Editing an antibody Fv against a cytochrome c domain

The target was a cytochrome c domain-containing protein from Pseudomonadota.

Target sequence: MKQRPRFQASGVHHAGAKAGKAIFMNGVTSEQIPACMECHGANGQGASTFPDIAGQRYRYIVQQLTYFHNGTRKNELMNQIAKNITVPQMKEVAAYLSSL

Starting binder, with VH and VL each numbered sequentially: VH: QVQLLQSGAELVRPGASVTLSCKASGYNFAYHFLHWVKQTPVRGLDWIGAFYPQYGIVASNQKVKGRAILTADKSSSTAYMELRSLTSEDSAVYYCTRLYNRYGTAVWGTGTTVTVSS VL: DVLMTQTPLSLPVSLGGQASISCRSSQSLQDGDGENFLEWYLQKPGQSPKLLIYKGSNRYSGVPDRFSGSGSGTDFTLKISRVETEDLGVYYCFQRFSIPRTFGGGTKLEIK

Predicted starting complex, target first:
């Protein structure tokens, strides 16, 4: 298991973190988005084969979700999950995760 | 009206496998995590894992990795747990459950008793 | 794994009395917004577990107000005022913060 240093916030604020938390905790059932916490833990701290994603940079998270969505980054599970995540939702989840 | 109906009691021999079923009704089965929990008198409740039927996502307890296989049949709204290489320590009541969240109430199945004896 | 330690293991009480059950976790169950990912369940004899309390202190729908959850971080308490016969059974705490999910060892509530 790799430990990554958490990024220190430099006064950057990203809108939508509350909506991102709701998606992270509950998913969006009508859009077939599973609750992220069921694999990544309540704080995004990871577990076993599910990576620690807490405290990553906002732009990095948006980019990685986009790459999973379009297949540029390959992972069978995350590619399926990311197919239904819209760009606004990617930004909301990224706002939440980058604030941890 | 949400129900989780579990299969009947199983009597099995050590070393064998058994498959338990959990039929869901009253909600959109494919789009909710379903959890499995083991219960014994000595250890109480033990979380086995969770399964998301739409994508076949499994998050499971590492101590049962390779022995507890979680699957589902979306067309029949039925979840399955296969327990392999059974020992007397696998004798328990097994529950399927949908945990409480924003999109759904907490629901527990009726439980399936598995007895492993020689 | 997050270890969940419940005390006591057995709790005899008088009808109409009070019961207090402790649950301690080996690591914090609290997120950055102060939410606690701790649930309390009751399993009555011969029945499946039923949710009583979620997020540490919120009563689940239909749960009487004589049940209350409190605490945060690593220390949680379930209190039952005016204990009734239908409160008999085994109480479990359950953490949803980390994977694997883990239960406490249980507390059997019984009438003296």
């Amino acid at each position: 298991m790799k430990q990554r240093p958490r990024f220190q916030a430099s006064g950057v604020h990203h809108a939508g973190a509350k909506a991102g938390k709701a998606i992270f905790m509950n998913g969006v059932t009508s859009e077939q988005i599973p609750a992220c916490m069921e694999c990544h833990g309540a704080n995004g701290q990871g577990a076993s084969t599910f990576p620690d994603i807490a405290g990553q940079r906002y732009r990095y998270i948006v980019q990685q979700l986009t790459y999973f969505h379009n297949g540029t980054r390959k992972n069978e599970l995350m590619n399926q999950i990311a197919k239904n995540i819209t760009v606004p939702q990617m930004k909301e989840v990224a706002a939440y995760l980058s604030s941890l | 009206q949400v129900q989780l109906l579990q299969s009947g009691a199983e009597l099995v021999r050590p070393g064998a496998s058994v498959t338990l079923s959990c039929k869901a009704s009253g909600y959109n089965f494919a789009y909710h995590f379903l959890h499995w929990v083991k219960q014994t008198p000595v250890r109480g409740l033990d979380w086995i894992g969770a399964f998301y039927p739409q994508y076949g996502i499994v998050a499971s307890n590492q101590k049962v990795k390779g022995r507890a296989i979680l699957t589902a049949d979306k067309s029949s709204s039925t979840a399955y747990m296969e327990l392999r290489s059974l020992t007397s320590e696998d004798s328990a009541v097994y529950y399927c459950t949908r945990l409480y969240n924003r999109y759904g109430t907490a629901v527990w199945g009726t439980g399936t008793t598995v007895t492993v004896s020689s | 794994d997050v270890l969940m330690t419940q005390t006591p293991l057995s709790l005899p009480v008088s009808l109409g009395g009070q019961a207090s059950i402790s649950c301690r976790s080996s690591q914090s169950l609290q997120d950055g917004d102060g939410e606690n990912f701790l649930e309390w369940y009751l399993q009555k004899p011969g029945q499946s577990p039923k949710l009583l309390i979620y997020k540490g202190s919120n009563r689940y729908s239909g749960v009487p107000d004589r049940f209350s959850g409190s605490g945060s971080g690593t220390d949680f308490t379930l209190k039952i005022s005016r204990v009734e016969t239908e409160d008999l059974g085994v109480y479990y705490c359950f953490q949803r913060f980390s994977i694997p999910r883990t239960f406490g060892g249980g507390t059997k509530l019984e009438i003296k």

All structures and binding effects here were computed, and would need experiments to confirm them.

1. VH H32S + V58F was predicted to reduce affinity compared with the parent sequence, meaning the best design so far, here the starting one. VH His32 had rested against target Thr29, which the smaller serine no longer held, and VH Gln54 lost its hydrogen bond to target Gln32. At VH 58, phenylalanine only grazed target Phe50, as valine had, apparently offering nothing in return.

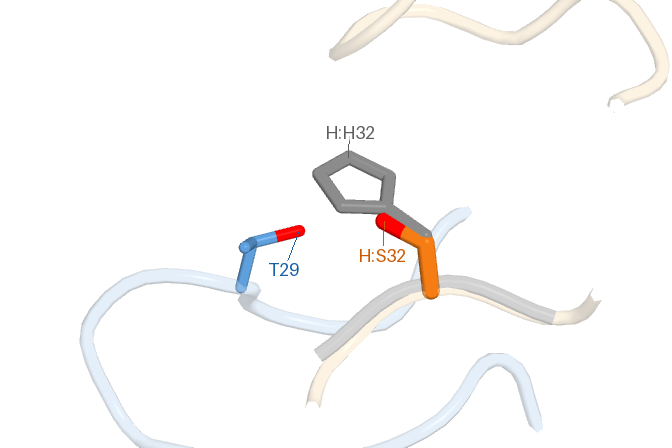
VH H32S beside target Thr29, with the old side chain gray, the new one orange and the target blue. Each close-up shows one of several predicted models, with close polar atoms joined by dashes; the text follows the consensus of the predictions, so the two can differ.

2. With VH Y52K + V58A introduced, predicted affinity fell sharply. VH Tyr52 had lain against target Pro34, while VH Val58 hardly reached target Phe50. The mutant could not be placed reliably on the target, so its contacts were unknown. Aromatic rings pair well with proline, and losing that pairing was one possible cause.

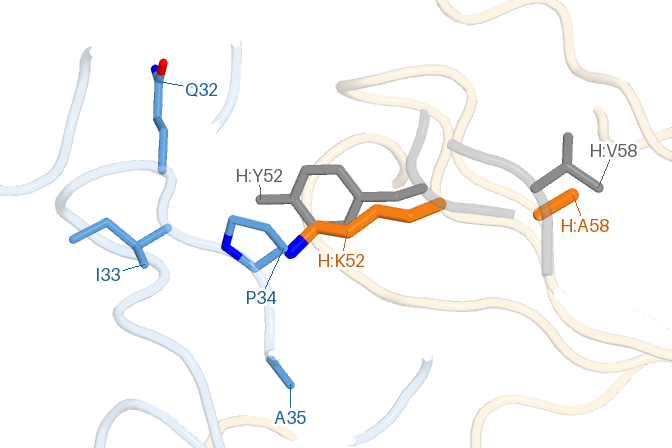
VH Y52K + V58A with target Gln32, Ile33, Pro34 and Ala35.

3. Introducing VH Y52R + VL F37M greatly decreased modelled affinity. Arginine still met target Pro34, but VH Phe33 lost its contact with that proline. VL Phe37 had covered target Met25, Met37 and Ala42, whereas methionine only brushed the last two. Both edits traded a flat ring for a flexible chain on a nonpolar surface, and either could have been costly.

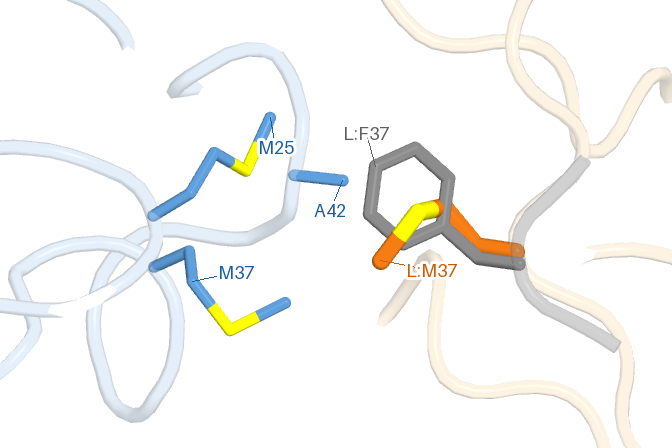
VL F37M with target Met25, Met37 and Ala42.

4. For VH Y103F + VL F97S, the computed outcome was flat for binding. Phenylalanine kept the tyrosine's packing along target Asn26 to Thr29, but lacked the hydroxyl that had bonded to the target's Gly27 backbone. VL Ser97 gave up packing against target Ala42 and Asn43, yet kept its main-chain hydrogen bonds to target Ala42 and Gln45, which needed no ring. The parent sequence stayed.

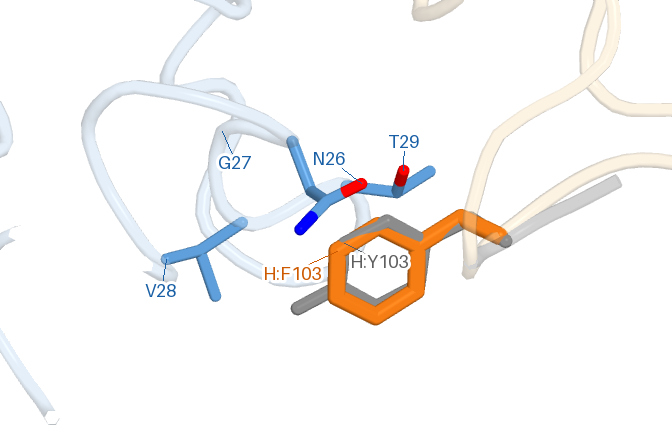
VH Y103F along target Asn26, Gly27, Val28 and Thr29.

5. Once it carried VL D31E + I99N, the binder was expected to bind more loosely. VL Glu31 kept the salt bridge to target Lys21 and also reached target Met25 and Tyr96. At VL 99, asparagine exchanged isoleucine's packing against target Glu38, Cys39 and Ala47 for a hydrogen bond to that glutamate's backbone. Nearby VL Ser98 and Arg101 lost hydrogen bonds, and together these losses may have outweighed the gains.

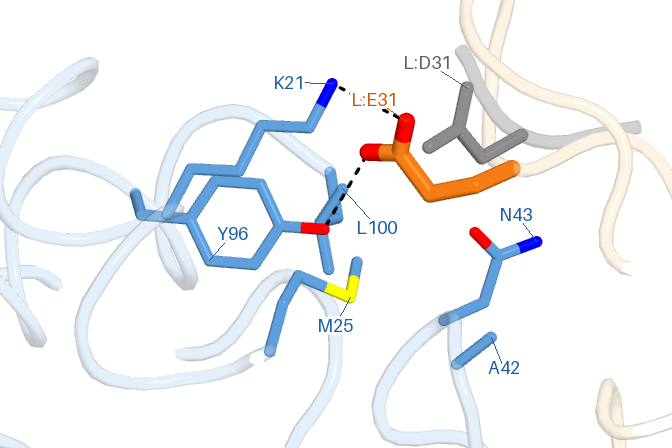
VL D31E with target residues including Lys21, Met25 and Tyr96.

6. VH R102P + VL R101Q, compared with the parent sequence, was predicted to preserve affinity. Proline still leaned on target Asn26, though without the arginine's main-chain hydrogen bond. VL Gln101 replaced a salt bridge to target Glu38 with a hydrogen bond and released the target's Met37 backbone. VL Arg96 still paired with that glutamate, perhaps cushioning the change. Neither edit was kept.

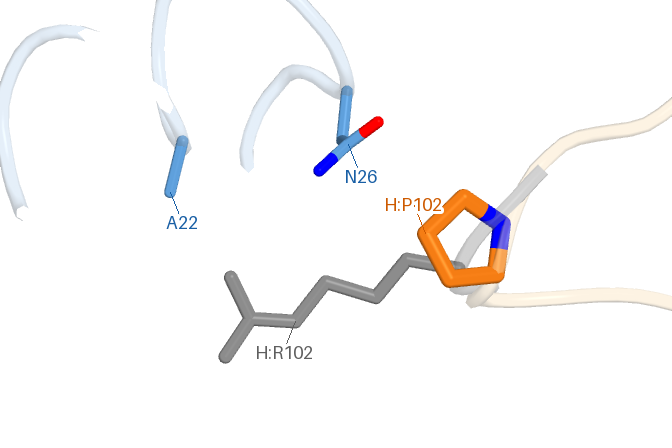
VH R102P near target Ala22 and Asn26.

7. With VH Y31D + Y52F introduced, computed affinity held steady, and the parent sequence was retained. VH Asp31 touched target Thr29, where tyrosine had touched target Gln32. VH Phe52 stayed against target Pro34, suggesting that the ring mattered more there than the hydroxyl.

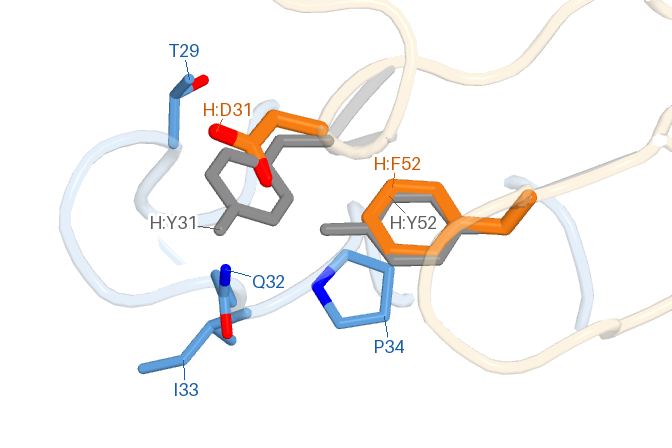
VH Y31D + Y52F with target Thr29, Gln32, Ile33 and Pro34.

8. Introducing VH Y31L + VL F97V increased predicted affinity, and this mutant became the parent sequence. Leucine kept the contact with target Gln32 and added target Thr29. Valine preserved the main-chain bonds and the packing against target Ala42 but left target Asn43, which now bonded to the backbone of VL Gln30. Smaller aliphatic side chains may have fitted these loops better, although VH Arg102 and VL Arg101 lost hydrogen bonds, and neither edit was tested alone.

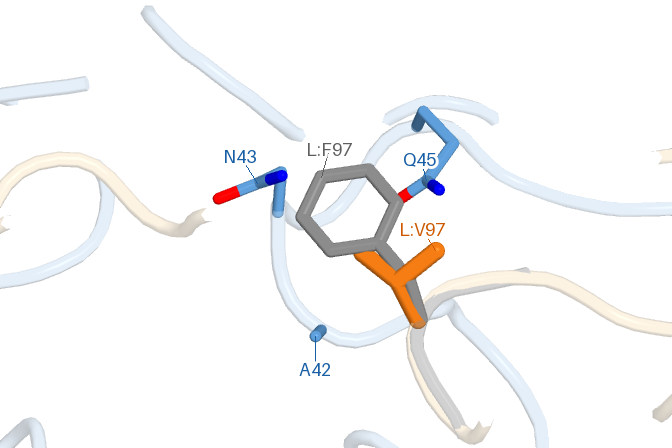
VL F97V with target Ala42, Asn43 and Gln45.

9. For VH N101S + VL G32K, the computed outcome was positive for binding, and both edits were carried forward. Serine gave up only the asparagine's glancing contact with target Asn26. VL Gly32 had merely skimmed target Asn43, whereas lysine lay against target Ser99 and Leu100. A long side chain could bury surface that glycine could not, though the gain belonged to the pair.

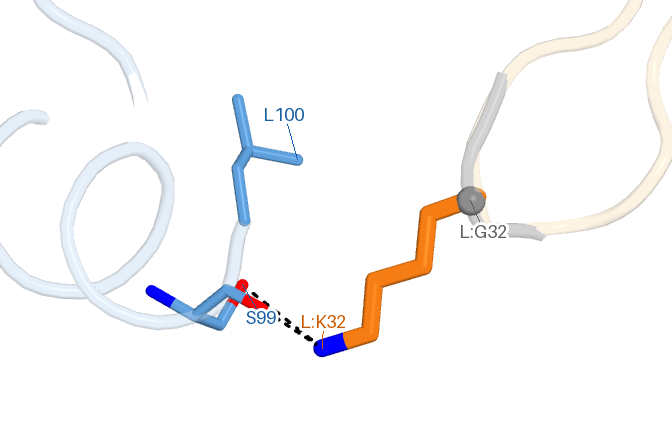
VL G32K with target Ser99 and Leu100.

10. Once given VH S101N + VL R101K, the binder was expected to bind as before, so the parent sequence stood. The restored asparagine grazed target Asn26, to which VH Arg102 regained its main-chain bond. Lysine maintained the salt bridge to target Glu38, where either positive side chain appeared to serve.

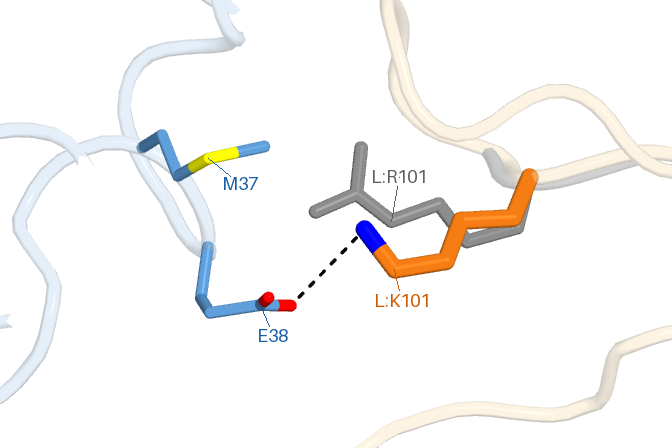
VL R101K with target Met37 and Glu38.

11. VH S101N + VL S98A was predicted to preserve the affinity of the parent sequence, and was set aside. Asparagine again brushed target Asn26, while alanine lost the serine's hydrogen bond to target Gln45. That bond may have been worth little, since water competes for such polar groups.

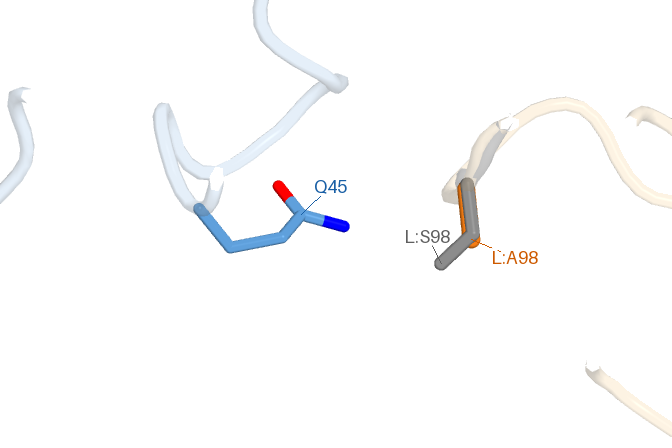
VL S98A beside target Gln45.

12. With VH L31V + A59R introduced, modelled affinity fell. Valine, like leucine, contacted target Thr29 and Gln32. Arginine kept the alanine's contact with target Phe50 and added hydrogen bonds to the backbone of target Glu38 and Cys39. However, VH Gln62 lost hold of target Ser48, and VH Ile57 left target Ile81. The bulkier residue may have made its bonds at its neighbours' expense.

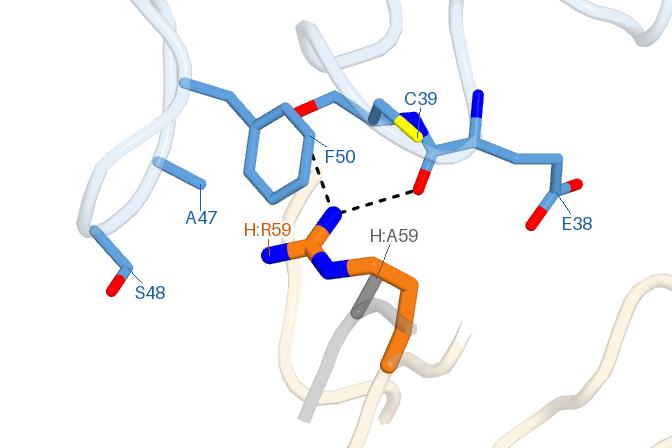
VH A59R with target Glu38, Cys39, Ala47, Ser48 and Phe50.

13. Introducing VH R102E + VL R101K left predicted affinity essentially unchanged, and neither edit was kept. Glutamate sat against target Asn26 as arginine had, and lysine again paired with target Glu38. Reversing the charge at VH 102 was probably tolerated because its partner was neutral.

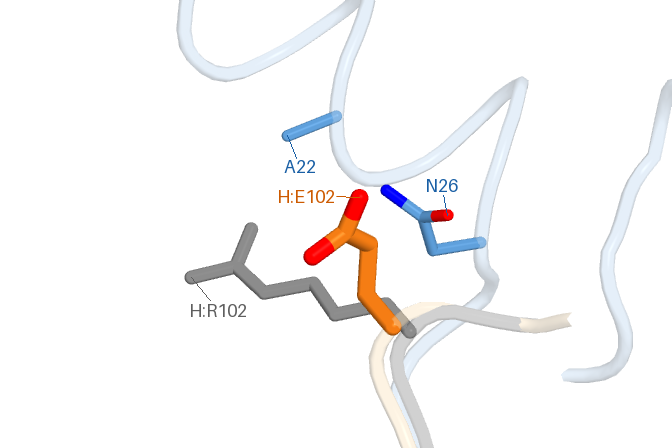
VH R102E near target Ala22 and Asn26.

14. Computed against the parent sequence, VH S101N + Y103N was flat for binding and was not adopted. VH Asn101 again made only marginal contact. VH Asn103 lost most of the tyrosine's packing and its bond to target Gly27, but hydrogen-bonded to target Thr29 and the target's Asn26 backbone, possibly an even trade.

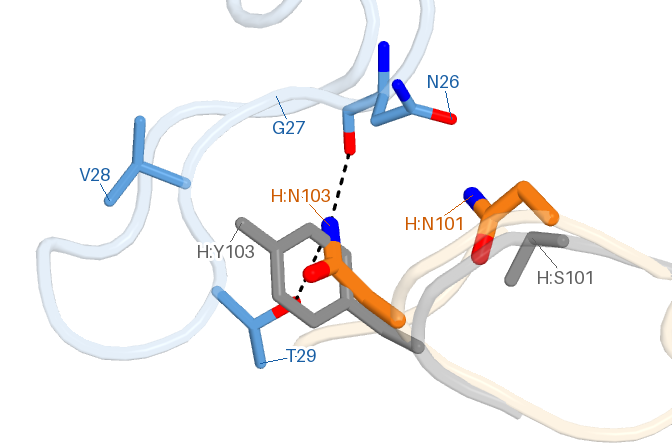
VH S101N + Y103N along target Asn26 to Thr29.

15. Once it carried VH G56R + Y103K, the binder was expected to bind much as before, and the parent sequence remained. Arginine, like glycine, scarcely reached target Leu77. Lysine kept none of the tyrosine's steady contacts with target Asn26 to Thr29. The contacts did not explain why that loss was tolerated.

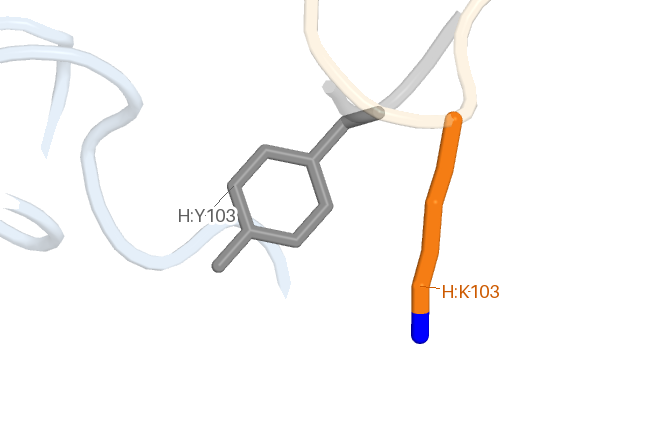
VH Y103K, with the old binder laid onto the new pose and no target residue near enough to draw.

The best design came from mutant 9 and combined VH Y31L + N101S with VL G32K + F97V. It was predicted to bind far better than the starting design, with a confidently modelled interface.

Final sequence: VH: QVQLLQSGAELVRPGASVTLSCKASGYNFALHFLHWVKQTPVRGLDWIGAFYPQYGIVASNQKVKGRAILTADKSSSTAYMELRSLTSEDSAVYYCTRLYSRYGTAVWGTGTTVTVSS VL: DVLMTQTPLSLPVSLGGQASISCRSSQSLQDKDGENFLEWYLQKPGQSPKLLIYKGSNRYSGVPDRFSGSGSGTDFTLKISRVETEDLGVYYCFQRVSIPRTFGGGTKLEIK

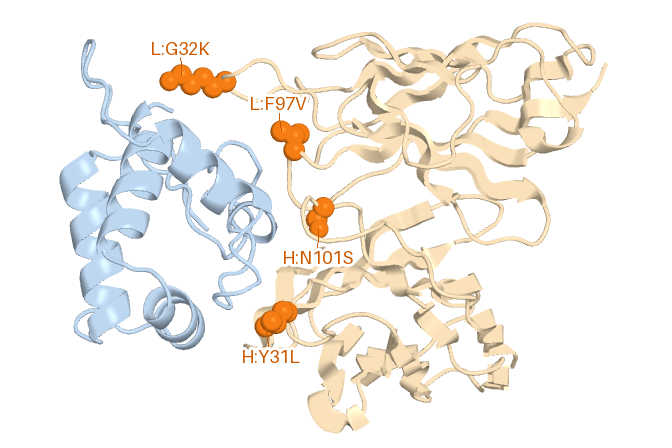
The whole final complex, with the target pale blue, the binder pale orange and side chains that differ from the start as orange spheres.

So what did this target want from a binder? Because edits came in pairs, each preference was an inference. The predictions favored rings on its nonpolar patches: tyrosine or phenylalanine at VH 52 against target Pro34, and phenylalanine at VL 37 over target Met25, Met37 and Ala42. They also favored isoleucine at VL 99, a small residue at VH 59, aliphatic side chains at VH 31 and VL 97 together, and lysine at VL 32 alongside serine at VH 101.

In the final model, acidic VL Asp31 and Asp33 met target Lys21, and basic VL Arg96 and Arg101 met target Glu38, although lysine or glutamine also served at VL 101. VH Phe33 and Tyr55 flanked target Pro34 but were never varied. VH 101 to 103 and VL 98 appeared permissive.

The predictions argued against long, positive side chains at VH 52 or 59, methionine at VL 37, asparagine at VL 99 and serine at VH 32. Above all, they favored keeping the nonpolar packing intact over adding hydrogen bonds that came at its expense.